# Redesigning a minibinder for a RelE/ParE family toxin

The target was a type II toxin-antitoxin system RelE/ParE family toxin from Chitinophagaceae.

Target sequence: MEKEIVWTKQAEADFWDIVTYLKECWPPEVLTRFEKALLVKTQLLQKQPSIGFKSHKHSRFRKTFVTKYYAIIYTVKKEQLVILRVVHVRMK

Starting binder: MFFKSFLTKKQEKRVIKKAKAFKKIVNNGMSDKEAMKILKSMTKSISSFPEKLILVILAIRYLNQ

Folding the sequences together gives this model.
């Protein structure tokens, strides 16, 4: 049975901040691309939760890219996949 | 549609019903800011992540018409 995806309050706030920003500042296809990528990635994580990179200091946290500009930080529990943050990935 | 494969038939019916309700609200002359607040509120009642995200996709598509 696939794990339940659960969003923390902070992860939901992160999501809405990103949606608002992309809607206001970028052409519509940019927001659409982010949303579709997030949907695809979270479905993949339900089936294969170990594909993300482990955190350097917190081995229970994992990070995986949604797009080249955004990533999710998540942890895997017995019956849940918990999305902790959605973050912008800085490019140098 | 691309995102239909992420939902069961029951989930799809619920999402389409909510998206149509949102479209009707927007058609009453509501501002984008007010529409986004309502959309955010509508998603709070949805426990399924694929349903929530697909509703947001459909609703924002209506706002961009």
């Amino acid at each position: 049975m696939e794990k339940e995806i659960v969003w923390t309050k902070q992860a939901e706030a992160d999501f809405w901040d990103i949606v608002t920003y992309l809607k206001e500042c970028w052409p519509p296809e940019v927001l659409t691309r982010f949303e579709k990528a997030l949907l695809v990635k979270t479905q993949l994580l339900q089936k294969q939760p170990s594909i993300g990179f482990k955190s350097h200091k917190h081995s229970r946290f994992r990070k995986t890219f949604v797009t080249k500009y955004y990533a999710i930080i998540y942890t895997v529990k017995k019956e849940q996949l918990v999305i902790l943050r959605v973050v912008h990935v800085r490019m140098k | 549609m691309f995102f239909k494969s992420f939902l069961t038939k029951k989930q799809e019916k619920r999402v389409i019903k909510k998206a149509k309700a949102f479209k009707k609200i927007v058609n009453n002359g509501m501002s984008d800011k007010e529409a986004m607040k309502i959309l955010k509120s509508m998603t709070k009642s949805i426990s399924s992540f694929p349903e929530k995200l697909i509703l947001v996709i459909l609703a924002i598509r209506y706002l961009n018409q």

All structures and binding outcomes described here were computed by a prediction model rather than measured.

## Step 1: F6M/M36E

The binder's Phe6, in a loop, rested against target Leu39 and Gln43, while Met36, in its second helix, lay against target Trp16 and Lys23. Changing both was predicted to be very harmful. The variant could not be placed on the target with confidence. Losing an aromatic ring or putting a charge beside Trp16 could each have been responsible.

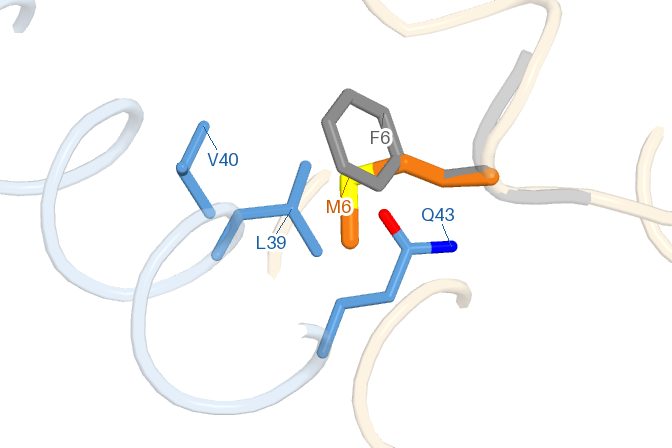
F6M laid onto the earlier design's pose, with the old side chain in gray, the new one in orange and target Leu39, Val40 and Gln43 in blue. Each close-up shows one of several predicted models, with close polar atoms joined by dashes; the discussion ignores those that don't recur across predictions.

## Step 2: K40R

Lys40, in the binder's second helix, leaned on target Trp16. Arginine was predicted to be harmless, and the incumbent, the best design so far, stayed. Arg40 kept the contact, probably because both long, positive side chains can lie along an aromatic ring.

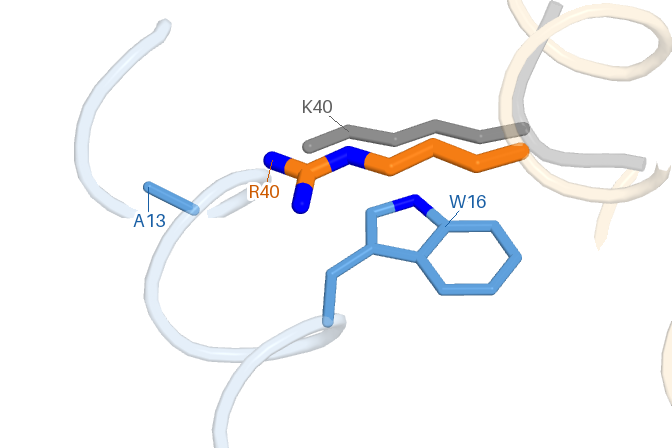
K40R with target Ala13 and Trp16.

## Step 3: I60F

In the binder's third helix, Ile60 touched target Leu31. The phenylalanine variant underperformed in silico. Its ring reached target Val19, Lys23 and Glu35 as well as Leu31, while binder Met36 lost touch with Lys23. The extra contacts brought no benefit, perhaps because the ring crowded the site.

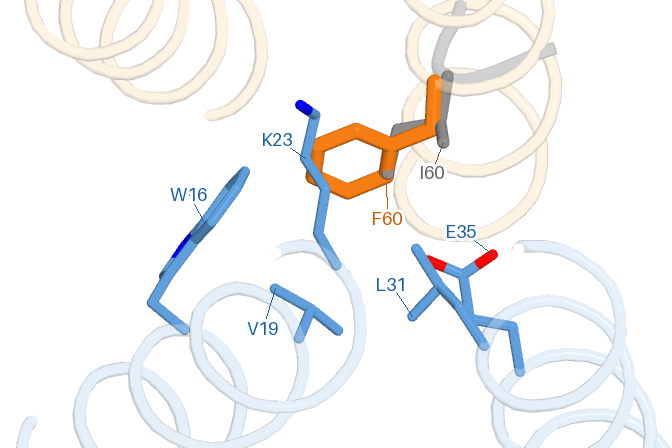
I60F among target Trp16, Val19, Lys23, Leu31 and Glu35.

## Step 4: F2W

Phe2, in the binder's opening loop, only grazed target Lys36 and Val40. With tryptophan, the design ranked about level with the incumbent and was not kept. The larger ring settled against target Lys36 and Leu39, but this apparently added little.

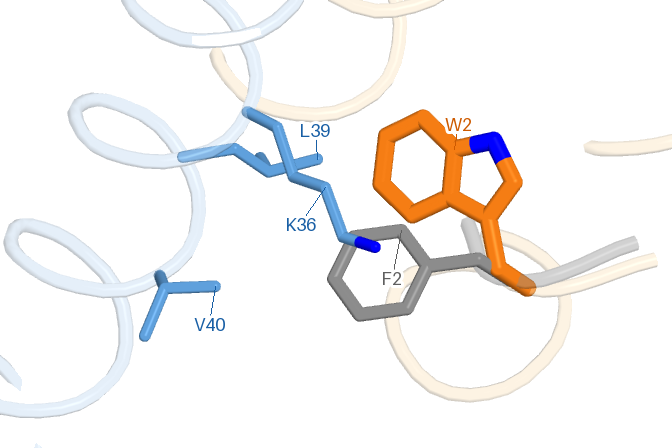
F2W near target Lys36, Leu39 and Val40.

## Step 5: M36T

This change shortened binder Met36, which spanned target Trp16 and Lys23. It was predicted to impair binding. Thr36 made no lasting contact with the target, suggesting that methionine's long, flexible chain was needed to cross the gap.

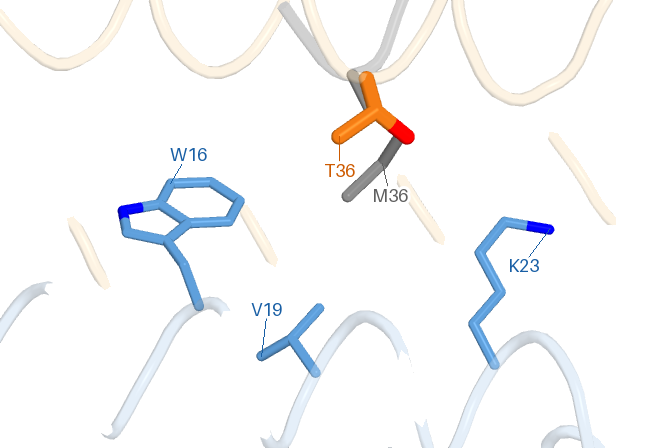
M36T with target Trp16, Val19 and Lys23.

## Step 6: K40G

Glycine removed the side chain that binder Lys40 laid against target Trp16. The variant ranked lower. Gly40 hardly reached the ring, and binder Phe49 lost contact with target Leu38, although binder Asn64 gained a hydrogen bond to target Lys23. Since arginine had been tolerated, a long side chain seemed useful here. Glycine also tends to destabilize helices.

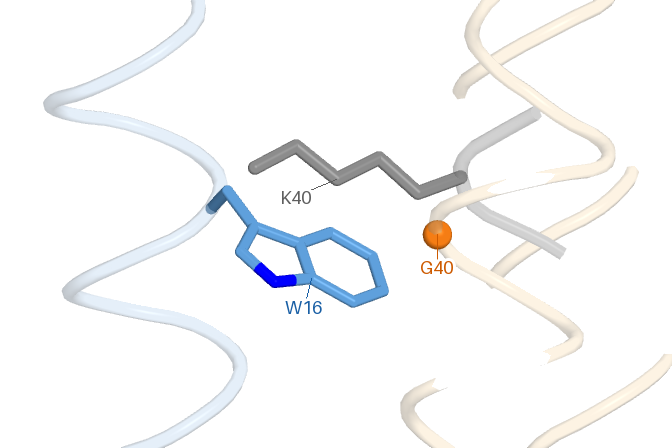
K40G beside target Trp16.

## Step 7: V56I

Val56, in the binder's third helix, sat against target Phe15 and Trp16. Isoleucine left predicted binding essentially unchanged and was not adopted. It met the same two rings, and binder Phe49 picked up target Leu39. The site seemed to have room for an extra carbon without rewarding it.

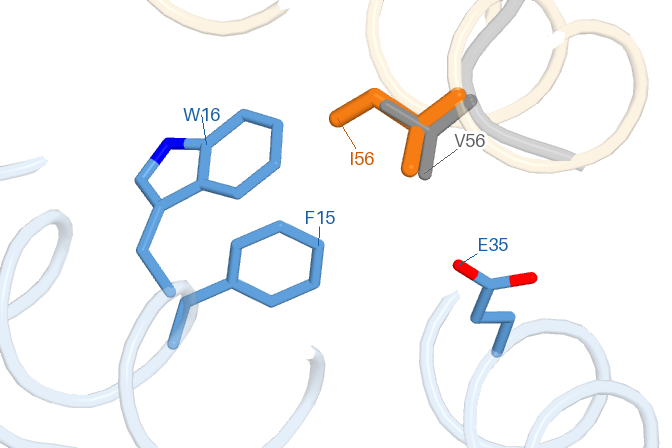
V56I with target Phe15, Trp16 and Glu35.

## Step 8: I60V

Valine trimmed one carbon from binder Ile60, the neighbor of target Leu31. This was predicted to be harmless, though no reason to replace the incumbent. Val60 touched target Leu31 and Lys23, and the latter gained a hydrogen bond from binder Asn64 while losing binder Met36. That Met36 contact had also vanished with I60F, so its loss alone was unlikely to explain the phenylalanine result.

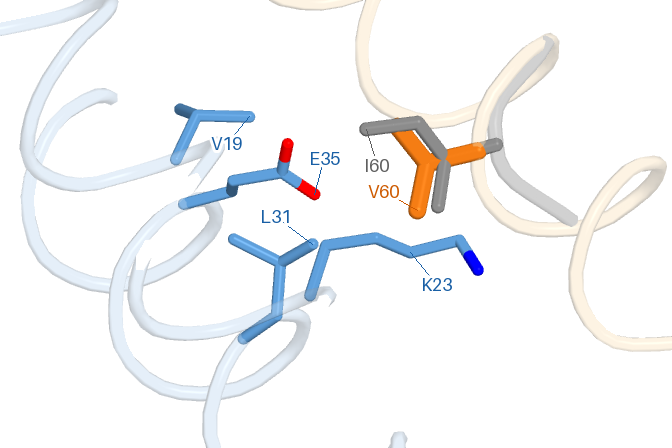
I60V among target Val19, Lys23, Leu31 and Glu35.

## Step 9: F49T

Phe49, in the binder's third helix, nestled among target Ile5, Trp7, Leu38 and Thr42. The threonine variant strongly outperformed the incumbent in silico and took its place. Thr49 stayed against Trp7 and Thr42 and formed a hydrogen bond to Trp7, while binder Pro50 came to rest on target Gln43. A small polar residue may have let the helix seat better, with the hydrogen bond making up for lost hydrophobic surface.

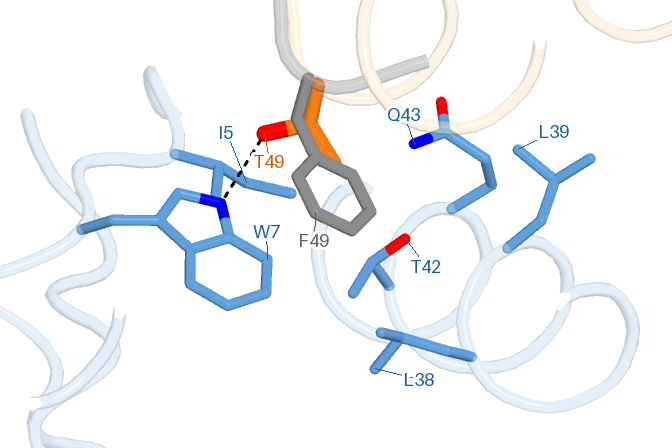
F49T with target Ile5, Trp7, Leu38, Leu39, Thr42 and Gln43.

## Step 10: V56A

On the new incumbent, alanine replaced binder Val56, which met target Phe15 and Trp16. The change was predicted to be harmful. Ala56 merely brushed those rings and target Glu35. Valine and isoleucine both filled this space, whereas a lone methyl group probably left a gap.

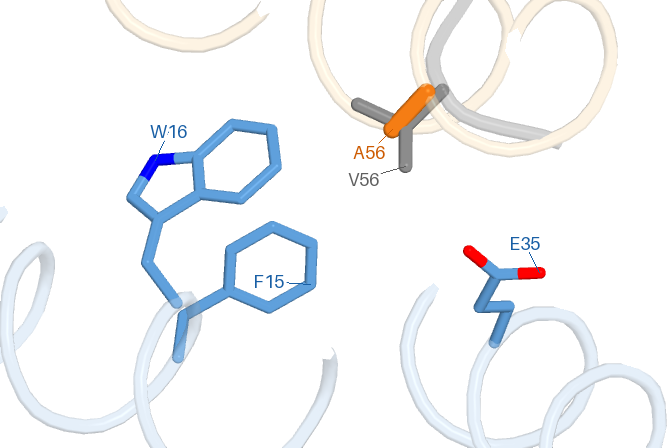
V56A near target Phe15, Trp16 and Glu35.

## Step 11: N64I

Near the end of the binder's third helix, Asn64 now hydrogen-bonded to target Lys23 and touched target Pro28. With isoleucine, the design ranked far lower. Ile64 kept the Pro28 contact, but a hydrocarbon side chain cannot form hydrogen bonds, and losing that link to Lys23 was the likely cost.

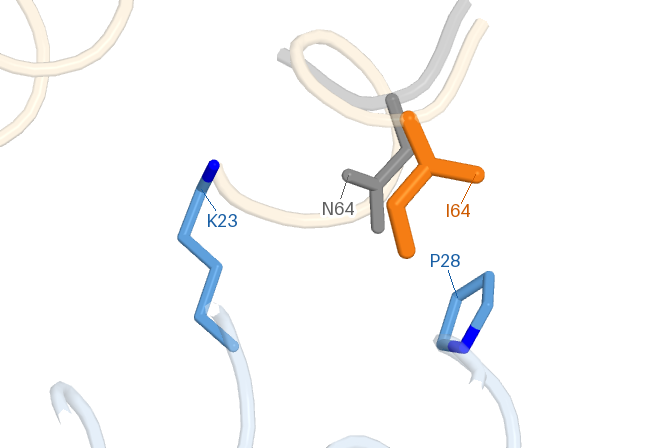
N64I with target Lys23 and Pro28.

## Step 12: F2W/K52Y

Binder Phe2 had no stable target contact in the incumbent, while Lys52, in the third helix, formed a salt bridge with target Glu12. Together, the changes were predicted to improve binding, and both were carried forward.

Trp2 lay against target Lys36 and Leu39, and binder Ile57 also reached Lys36. Tyr52 gave up the salt bridge to nestle against target Phe15 and Trp16, with a hydrogen bond to Trp16. F2W alone had made little difference earlier, which pointed toward the tyrosine, although K52Y was never tested by itself.

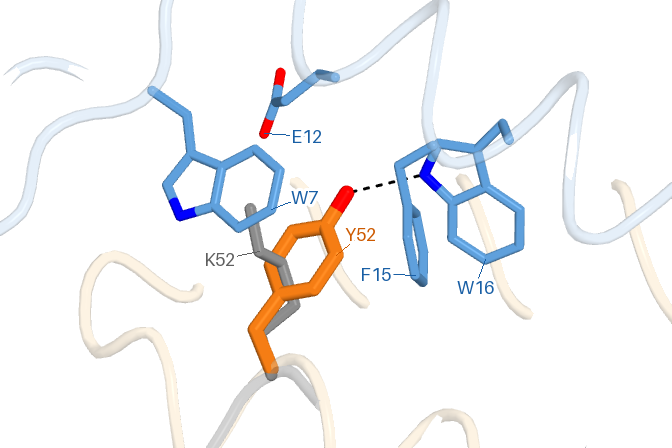
K52Y with target Trp7, Glu12, Phe15 and Trp16.

## Step 13: F6I/D32N

The binder's Phe6 covered target Leu39, Val40 and Gln43, and Asp32, in its second helix, formed a salt bridge with target Lys23. The double variant underperformed badly in silico. Ile6 kept Leu39 and Gln43 but lost Val40, and the uncharged Asn32 only skimmed Lys23. Either the reduced packing or the missing charge pair could have accounted for the drop.

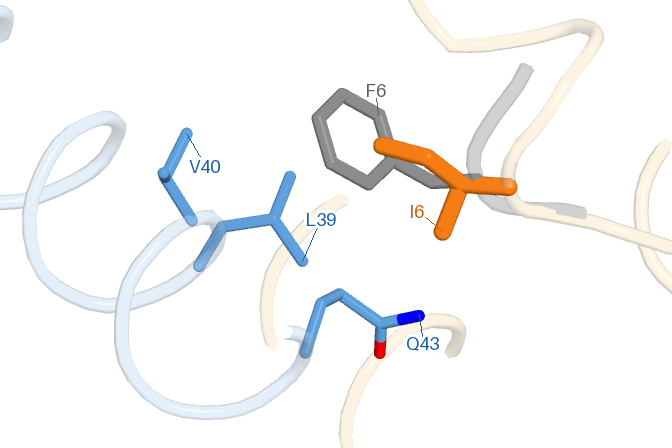
F6I beside target Leu39, Val40 and Gln43.

## Step 14: Y52S

Binder Tyr52 lay against target Phe15 and Trp16 and hydrogen-bonded to the latter. Swapping it for serine was predicted to impair binding severely. Ser52 had no persistent target contact. A hydroxyl alone was apparently not enough without the ring that provided both reach and packing.

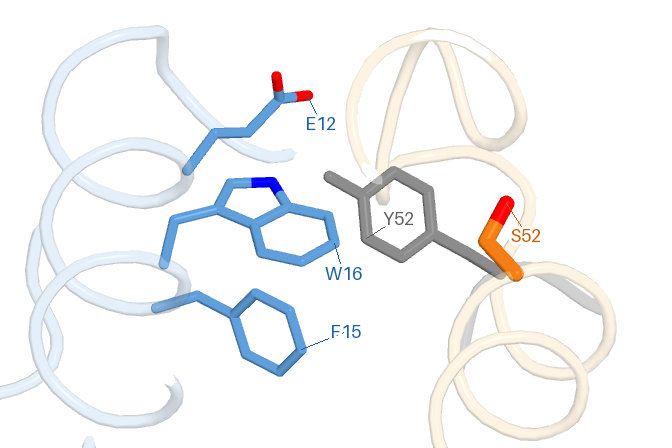
Y52S with target Glu12, Phe15 and Trp16.

## Step 15: I60S

Serine put a small polar group where binder Ile60 met target Leu31. The variant ranked far below the incumbent. Ser60 lost Leu31 and scarcely reached target Lys23. Binder Met36 also lost Lys23, while binder Thr49 gained target Ile5. Taken with the valine and phenylalanine results, this suggested that the site preferred a medium-sized hydrophobic residue.

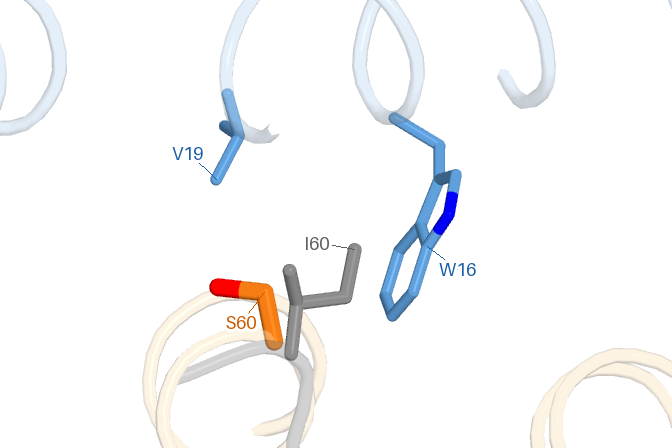
I60S with the old binder laid onto the new pose, near target Trp16 and Val19.

## Step 16: K44S

Lys44, in the binder's second helix, had no regular partner on the target. Serine was predicted to be harmless, and the incumbent stayed. Ser44 found no partner either, as expected for a position outside the interface.

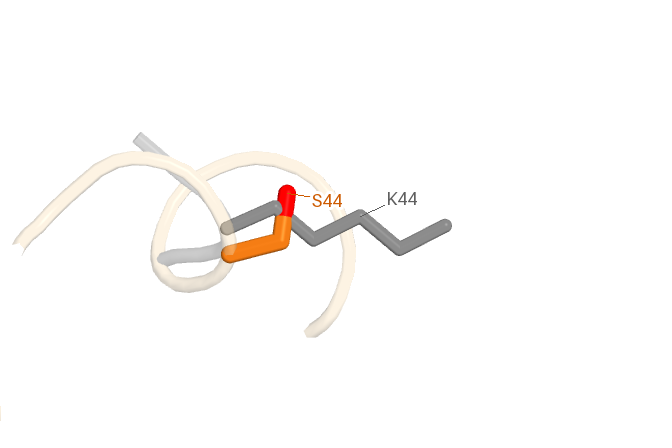
K44S, with no target residue close enough to be drawn.

## Step 17: L39V

The binder's own Leu39, in the second helix, pressed against target Trp16. Valine was predicted to be very harmful. Val39 lost that contact and the pose shifted: binder Lys40 and Thr43 left Trp16, and binder Met36 left target Lys23. A new salt bridge between binder Arg61 and target Glu35 did not compensate. Leucine's extra reach may have held this whole helix in position.

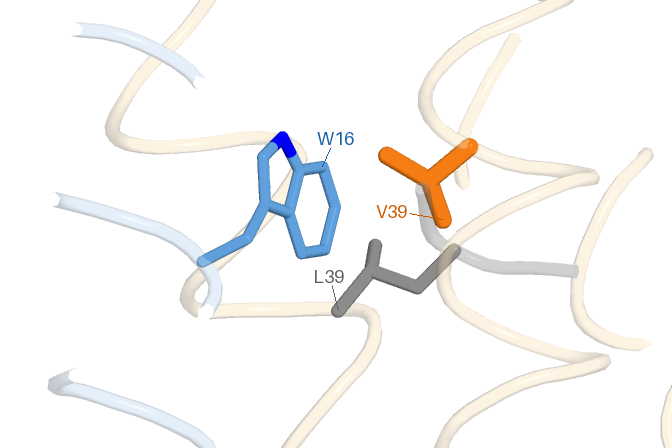
L39V beside target Trp16.

## The final design

The best design overall came from step 12 and carried F2W/F49T/K52Y. It ranked far higher than the starting binder, and its interface was predicted with confidence.

Final binder: MWFKSFLTKKQEKRVIKKAKAFKKIVNNGMSDKEAMKILKSMTKSISSTPEYLILVILAIRYLNQ

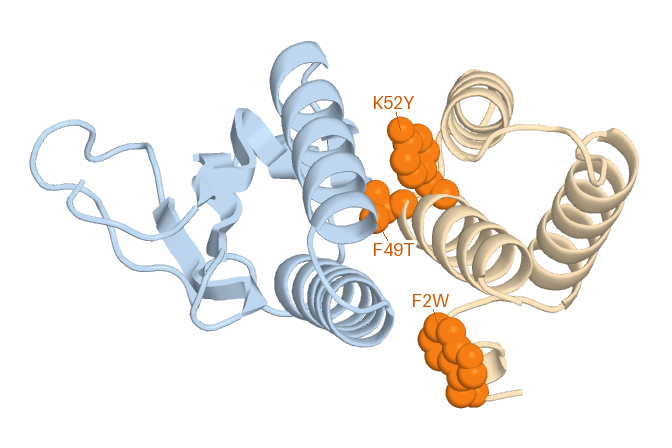
The final complex, with the target in pale blue, the binder in pale orange and the side chains that differ from the start as orange spheres.

## What this target wants from a binder

The predictions favored close packing around target Phe15 and Trp16. On the binder, that meant methionine at 36, leucine at 39, lysine or arginine at 40, tyrosine at 52, and valine or isoleucine at 56. Shortening these side chains was predicted to hurt, most of all at 39 and 52.

Elsewhere, the predictions favored a good fit over bulk. Binder position 49 did much better with threonine, hydrogen-bonded to target Trp7, than with phenylalanine. Position 60, beside target Leu31, suited isoleucine or valine, while phenylalanine and especially serine were disfavored. Target Lys23 appeared to want polar partners, notably binder Asn64, where isoleucine fared poorly.

Binder Phe6, against target Leu39, and Asp32, paired with target Lys23, looked worth keeping, though each was changed only alongside another residue. Binder Thr43, Pro50, Leu53, Ile54 and Ile57 also lined the modelled interface but went untested. Positions 2 and 44 seemed more forgiving, with little predicted effect from the single changes tried there.